A binder for Prp, the ribosomal processing cysteine protease of Acholeplasmataceae, has to cover a helical surface of mixed chemistry. Leucine, isoleucine and phenylalanine lie beside serine, threonine, asparagine and charged residues. Burying the nonpolar groups is favorable, but stripping water from their polar neighbors carries a cost.

The target sequence is: MIKYSIKKHNDQIQEIKVTGHADYSESGSDIVCASVSTAIILTVNGIEFLGSIKNIEVDLKEGYFNLIVKENDKIVEGLLKNLEYTFEQLKTDYKKYIKNQKKEG

The starting design is a 94-residue minibinder: MGALEQMAERVFRSPLSPPEKVEGGAFLLGVIAFVSGDAEAVRRVKARVKELMEEAKREASPEERGFVRDAERFANKLIRGGERELERRRRAAQ

In silico complex, binder last:
């Protein structure tokens, strides 16, 4: 099971955490794991490509992703809102394999 | 061509399979909408993703058809999300 949590302050995303995505022995979770990994990688790469990597802290390891916002930035905000939307769509379709952990501030 | 659309073009020209390009392109369409709100870029990326959806269906082996269908469904949701964000921005600007 993939678990994600999003912390917000004044409707601005401050932290995203994702855990538990690396178990390819579960036949029904392959598309969810691939989609989550792709979304995370493209989001981080997009932030870096657009020059905003200094406004975040990222820890990315097998089965673990944590992104902390250090400074408000429209690029970071847009990319993280898109990532949140993406996780919510996956959760809607794959409720058994991805869950929101509700750690809102 | 903006920087985000250039990222999408790099995905489309990569050696990835058609369903992988469909997912990546649709995700970057959402990024364009949520970051820049560039409706013309979204329209162009959508057209390319739709072409790749048809290619993925044509090339899918029997074993791949489930994955291709899931990729298409997911991509369509991301496209809808991007288009809704563009509409939200248009209303807010008035």
């Amino acid at each position: 099971m993939i678990k994600y949590s999003i912390k917000k302050h004044n409707d601005q995303i401050q932290e995203i955490k994702v855990t538990g995505h690396a178990d390819y022995s579960e036949s029904g979770s392959d598309i969810v794991c691939a989609s989550v990994s792709t979304a995370i990688i493209l989001t981080v790469n997009g932030i870096e490509f657009l020059g905003s990597i200094k406004n975040i802290e990222v820890d990315l390891k097998e089965g673990y992703f944590n992104l902390i916002v250090k400074e408000n930035d429209k690029i970071v905000e847009g990319l993280l809102k898109n990532l949140e939307y993406t996780f919510e769509q996956l959760k809607t379709d794959y409720k058994k394999y991805i869950k929101n952990q509700k750690k809102e501030g | 061509m903006g920087a985000l659309e250039q990222m999408a073009e790099r995905v489309f020209r990569s050696p990835l399979s058609p369903p992988e390009k469909v997912e990546g392109g649709a995700f970057l369409l959402g990024v364009i909408a949520f970051v820049s709100g560039d409706a013309e870029a979204v329209r162009r990326v959508k057209a390319r993703v739709k072409e790749l959806m048809e290619e993925a269906k044509r090339e899918a082996s029997p074993e791949e058809r489930g994955f291709v269908r899931d990729a298409e469904r997911f991509a369509n949701k991301l496209i809808r999300g991007g288009e809704r964000e563009l509409e939200r921005r248009r209303r807010a600007a008035q």

All structures and outcomes here are computed predictions, and none is a laboratory measurement. At the start, binder helix 1 rests on target F49 and L50, helix 2 covers target L42 and the stretch from I75 to T86, and helix 4 reaches target I31, Y85 and D93. Each trial makes substitutions in the incumbent, the best design so far, and they carry forward only if the variant replaces it.

The first trial combines D70N and G81R, and the predicted interaction with the target suffers greatly. On helix 4, binder D70 lies against target I31, while binder G81 grazes target Y85. The variant cannot be placed reliably, so its contacts are unknown. Arginine may be too large for a glycine site, but the loss of charge at position 70 could also matter.

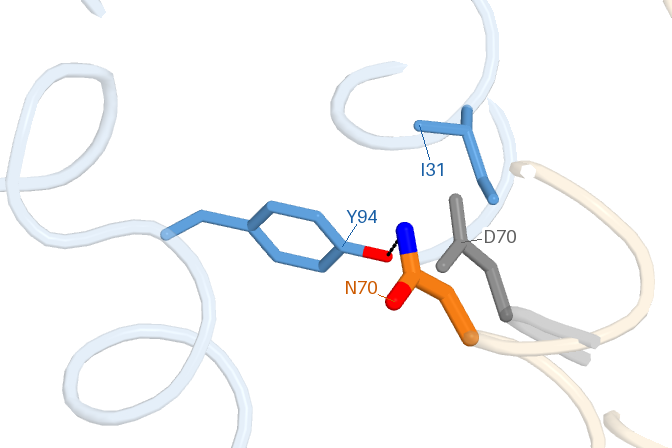
D70N is shown near target I31 and Y94, with the old side chain gray, the new one orange and target residues blue. Dashes in these pictures mark polar contacts in a single prediction; the text follows the consensus of the predictions, so the two can differ.

Should E23M, F34R and V35W be adopted, the target is expected to be held far more weakly. On helix 2 of the incumbent, F34 covers target G78, K81 and N82, and V35 meets target I75, G78 and L79. No dependable complex emerges for the variant. Plausibly, arginine is repelled by target K81, or tryptophan overfills the valine's space.

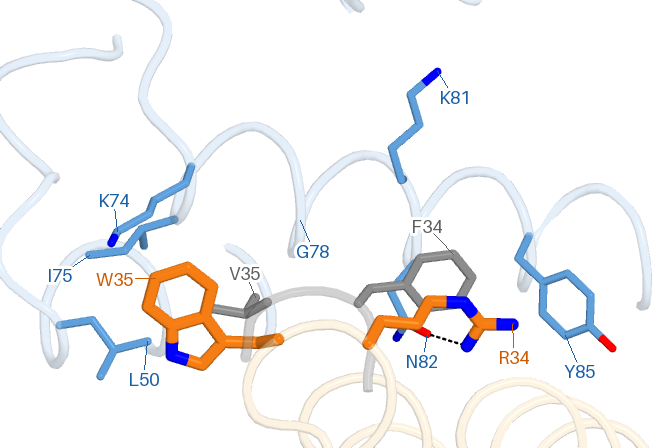
F34R and V35W are shown with target L50, K74, I75, G78, K81, N82 and Y85.

With F27Q and F34H, the binder is expected to bind less tightly. Binder F27, on helix 2, sits among target A39, L42, L83 and T86. Glutamine hydrogen-bonds to the backbone of target S35 and A39 but leaves the leucines, while histidine at 34 retains only target N82. The new hydrogen bonds apparently do not repay the lost packing.

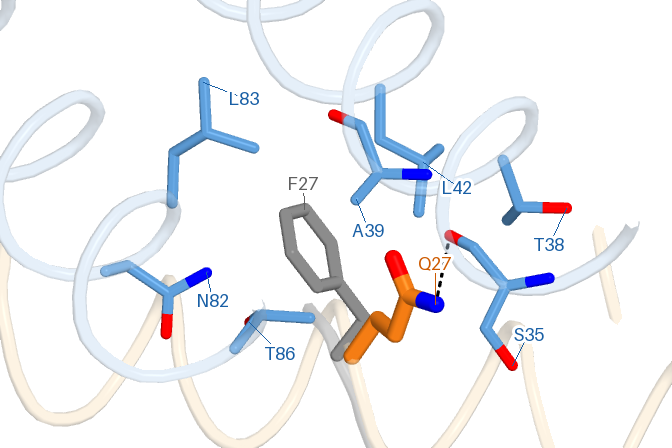
F27Q is shown with target S35, A39, L42 and L83.

Set against the incumbent, the F27M, R73M and F74L variant is inferior in predicted binding. Binder M27 keeps target A39 and L42 but loses L83 and T86. On helix 4, M73 touches target D93 without arginine's salt bridge, and L74 keeps target L90 while giving up S35 and T86. Losing either aromatic ring, or the charge pair, could account for the decline.

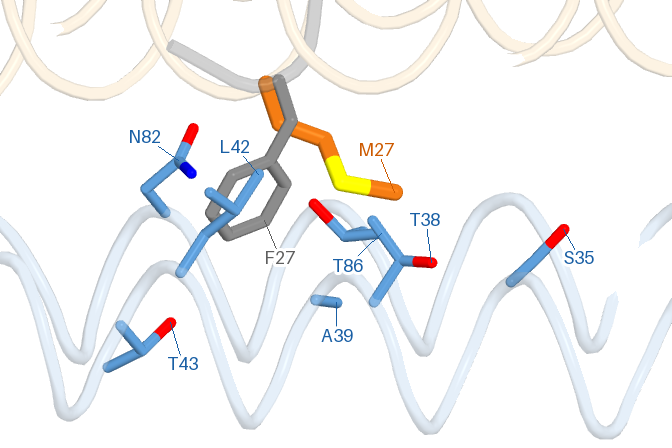
F27M is shown with target T38, A39, L42 and N82.

The pairing of E23L and G81L is flagged as probably much looser than the incumbent in modelled binding. Binder E23, on helix 2, only skims target I31 and S35, and the variant has no trustworthy placement to compare. This is another loss involving binder G81, which suggests, without proving, that there is little room beside target Y85.

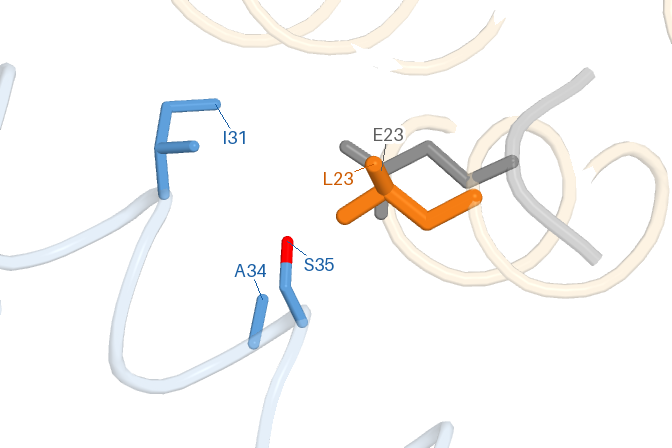
E23L is shown with target I31, A34 and S35.

What A3P, E23L and G24A do to predicted binding is improve it greatly, and this variant becomes the incumbent. Proline on helix 1 keeps target F49 and adds L50. Binder L23 settles against target I31, a nonpolar partner that should suit leucine better than glutamate, while binder A24 brushes target T38 and L42. The credit cannot be divided, but the presence of E23L here points to G81L as the likelier liability in the preceding trial.

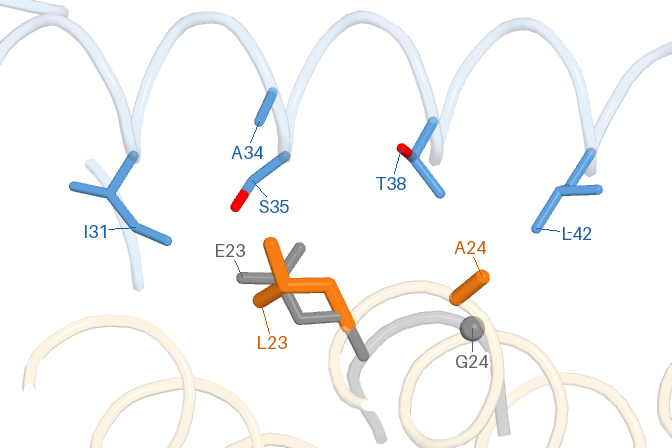
E23L and G24A are shown with target I31, A34, S35, T38 and L42.

Next come F74Y and K77R, and the modelled interaction suffers severely. Binder F74 lies against target S35, T86, Q89 and L90, while binder K77 forms a salt bridge with target D93 and a backbone hydrogen bond with target Y85. Both substitutions look conservative, yet no reliable binding arrangement results. A buried hydroxyl or a bulkier charged group may be hard to accommodate here.

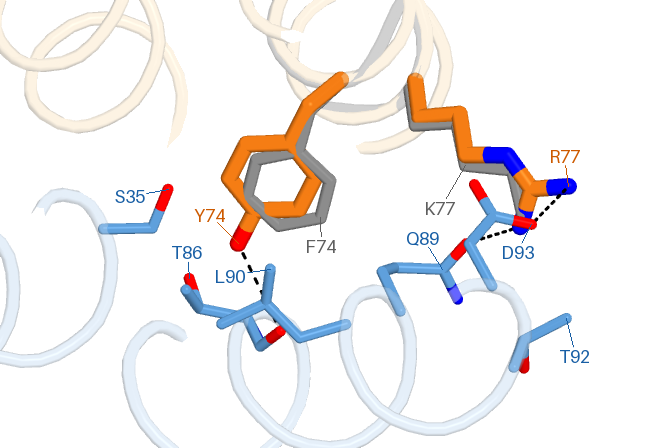
F74Y and K77R are shown with target S35, T86, Q89, L90 and D93.

Should F27W, F34L and D70Y be adopted, the predicted hold on the target becomes far weaker. The variant enlarges the ring beside target L42 and L83, removes the ring over target G78, and adds bulk near target I31. Any of these could disturb the fit, and the predicted complex is too uncertain to say which.

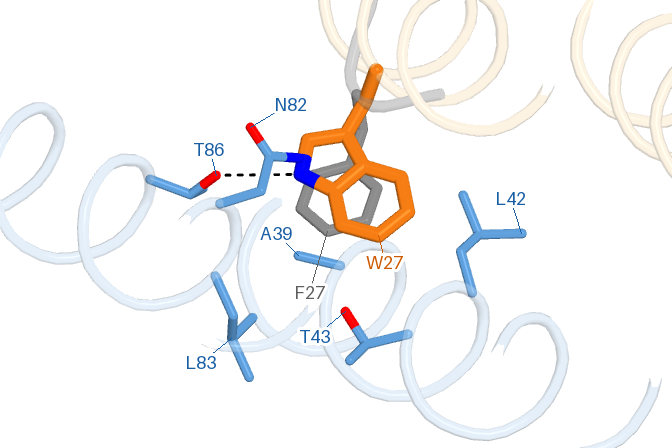
F27W is shown with target A39, L42, L83 and T86.

With L23F and F34Y, the binder is expected to bind more tightly, and both substitutions carry forward. Binder position 23 trades target I31 for S35 and T38. Binder Y34 preserves the packing on target G78, K81 and N82, and its hydroxyl may suit these partly polar surroundings, although no new hydrogen bond appears. Binder F67 and F74 lose target A34 and S35, respectively, so the contacts do not readily explain the gain.

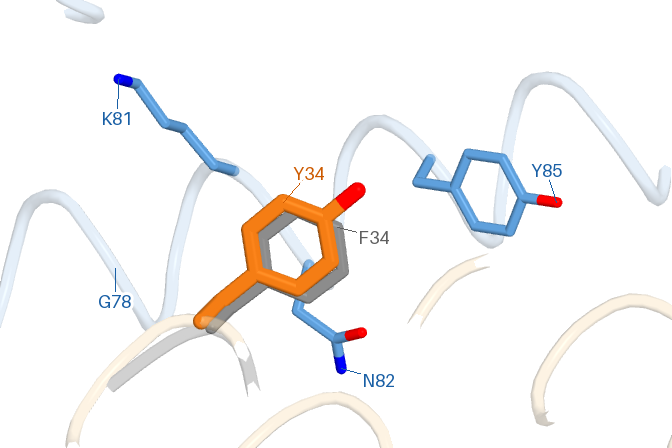
F34Y is shown with target G78, K81, N82 and Y85.

The L4S, F23H and G30T variant is set against this new incumbent, and its computed binding is far inferior. Serine removes the nonpolar side chain that meets target L50, histidine puts a more polar ring by target S35 and T38, and threonine adds a branch close to target N82. Lost packing and crowding are both possible, but there is no credible structure to separate them.

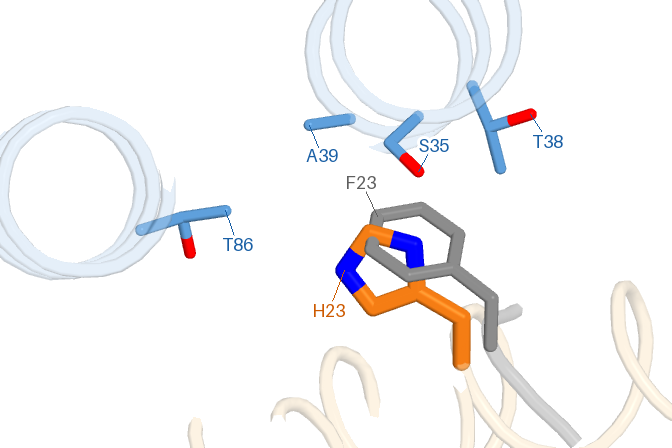
F23H is shown with target S35, T38, A39 and T86.

For F67M, D70Y and L78W, all on helix 4, the prediction is probably much looser binding. Binder Y70 spreads over target I31, S35, L90 and Y94 and hydrogen-bonds to S35. Binder W78 adds target N82 and a hydrogen bond to T86. However, position 67 loses its hold on target I31, and binder M7, L28 and Y34 lose target N45, L42 and K81, respectively. The larger rings may gain local contacts by unseating the other helices.

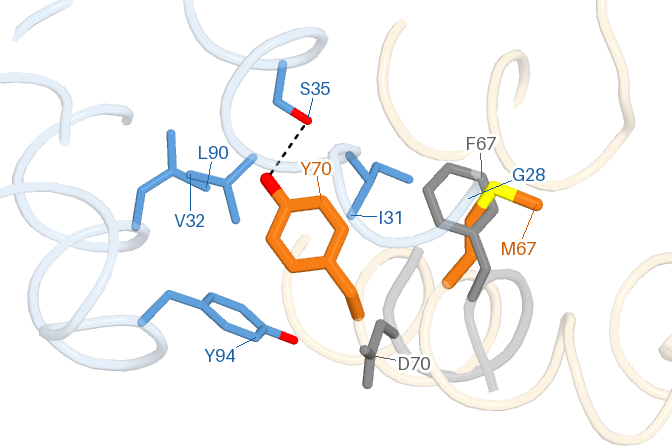
D70Y and F67M are shown with target I31, S35, L90 and Y94.

The effect of M7H and F27W on predicted binding is to reduce it sharply. On helix 1, methionine spans target N45, G46 and F49, whereas histidine keeps only F49. Tryptophan retains the phenylalanine's partners, extends to target T43 and L79, and hydrogen-bonds to target T86. Meanwhile, binder Y34 loses target K81 and binder V35 loses target L79, so a well-filled site may again come at its neighbors' expense.

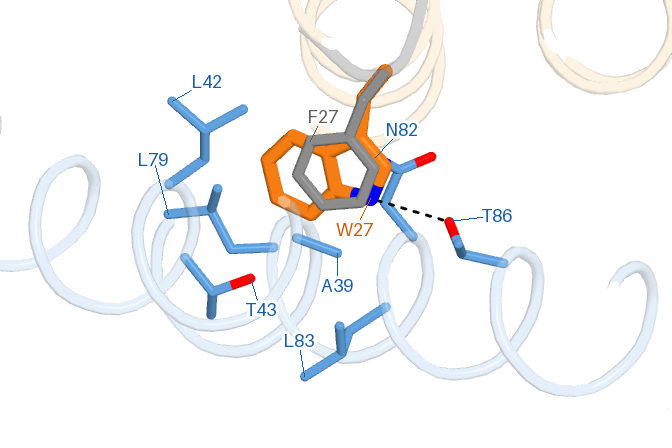
F27W is shown with target L42, T43, L79, N82 and T86.

When Y34N and L78V are introduced, the predicted interaction suffers heavily. Both shorten side chains that rest on the same target helix, the tyrosine at G78, K81 and N82 and the leucine at Y85 and T86. The variant finds no well-defined position, perhaps because the smaller residues cannot reach that surface. Both also tend to favor helices less than the residues they replace.

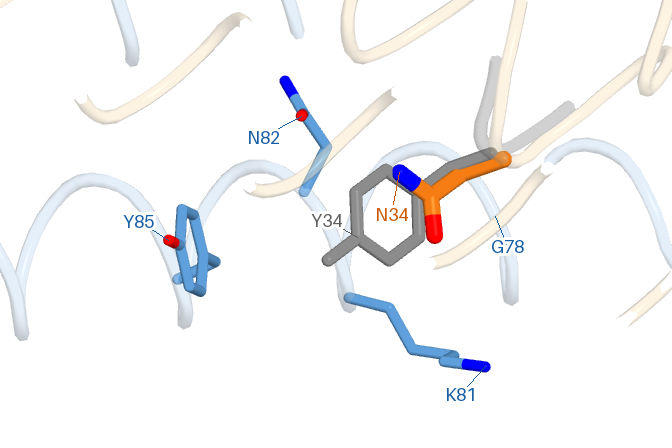
Y34N is shown with target G78, K81, N82 and Y85.

Should F27Q, Y34Q and A71M be adopted, the target is predicted to be held far more weakly. Flexible amides replace aromatic rings on helix 2, and methionine replaces an alanine that just reaches target I31. The new contacts cannot be assigned, but the result agrees with the earlier decline when binder positions 27 and 34 become more polar together.

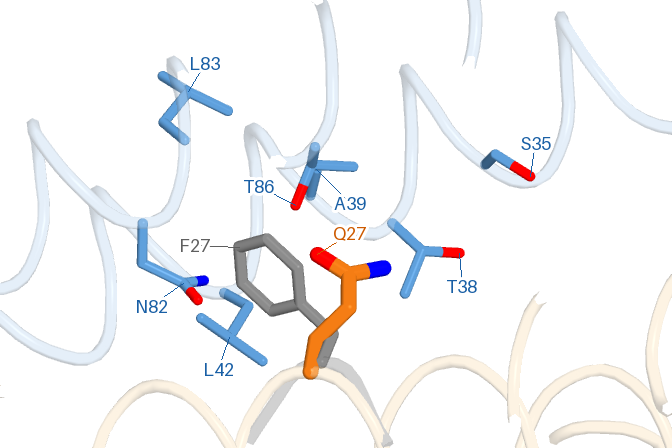
F27Q is shown with target A39, L42, N82, L83 and T86.

With Y34W and V35M, the binder is expected to bind much less tightly. Tryptophan gives up the tyrosine's packing on target G78 and K81 and only grazes N82. Methionine keeps target I75 and G78 but loses L79. Here larger side chains make poorer contact, suggesting that shape matters more than nonpolar bulk.

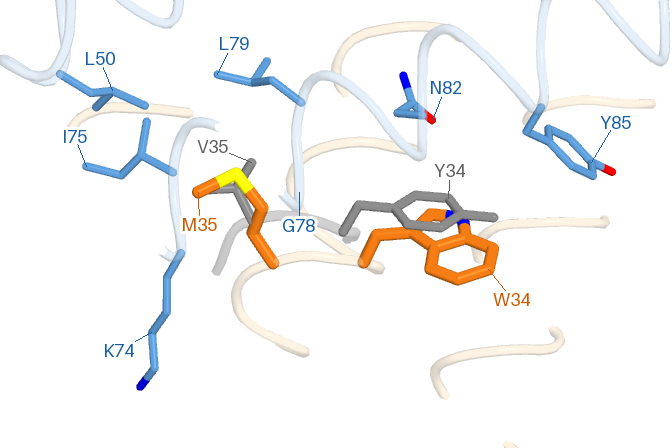
V35M and Y34W are shown with target I75, G78, L79 and N82.

Compared with the incumbent, the F27H, V35M and G81N variant is far inferior in modelled binding. Histidine brings polarity toward target L42 and L83, methionine replaces the compact valine by target L79, and asparagine adds a side chain near target Y85. No convincing complex is obtained. Each position features in earlier losses, so none can be singled out.

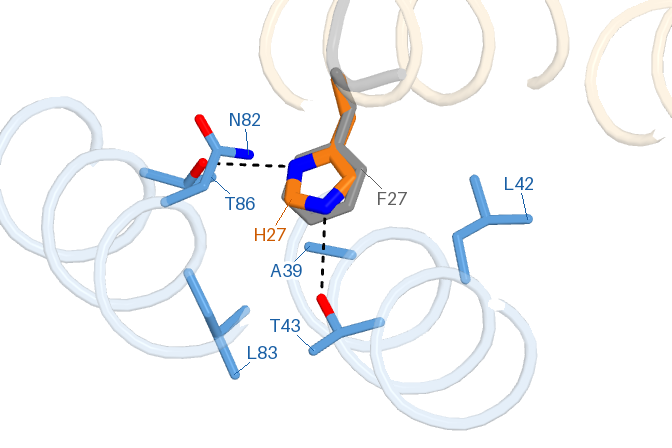
F27H is shown with target A39, L42, L83 and T86.

The combination of F23L and V31A is flagged as probably tighter in predicted binding, and it replaces the incumbent. Binder position 23 returns from target S35 and T38 to I31. On helix 2, alanine only brushes target L79 and N82, where valine makes firmer contact. Binder L4 now reaches target L79, binder F27 adds packing on target N82, and binder F67 regains target A34. The smaller residue may let its neighbors settle closer, although its effect is not isolated.

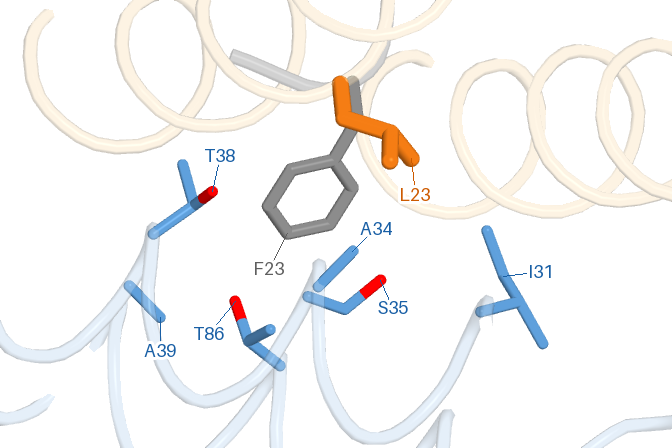
F23L is shown with target I31, A34, S35 and T38.

This variant is the best overall and is predicted to bind far better than the start, with a confidently modelled interface. It carries A3P, E23L, G24A, V31A and F34Y.

Its sequence is: MGPLEQMAERVFRSPLSPPEKVLAGAFLLGAIAYVSGDAEAVRRVKARVKELMEEAKREASPEERGFVRDAERFANKLIRGGERELERRRRAAQ

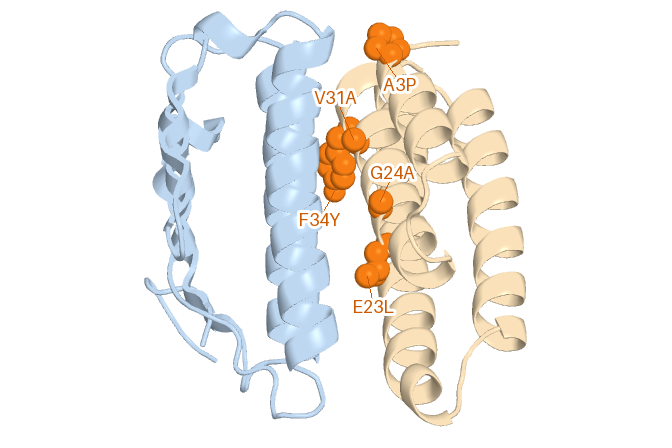
The final complex shows the target in pale blue and the binder in pale orange, with side chains that differ from the start as orange spheres.

The predictions favor a closely fitted nonpolar center on helix 2: phenylalanine at 27 against target A39, L42 and L83, tyrosine or phenylalanine at 34 over target G78, and valine at 35 beside target I75 and L79. Leucine or phenylalanine serves at binder position 23, and alanine fits at 24 and 31. On helix 1, P3, L4 and M7 cover the patch around target F49 and L50. Helix 4 supplies nonpolar packing through F67, F74 and L78, and a lysine at 77 to pair with target D93.

The predictions disfavor variants with polar replacements for the rings at binder positions 27 and 34, tryptophan at 27, 34, 35 or 78, tyrosine at 70, or a side chain in place of G81. Because these substitutions are tested in combinations, each warning is an inference. Overall, the favored side chains are those that fit their own sites while leaving the neighboring contacts in place.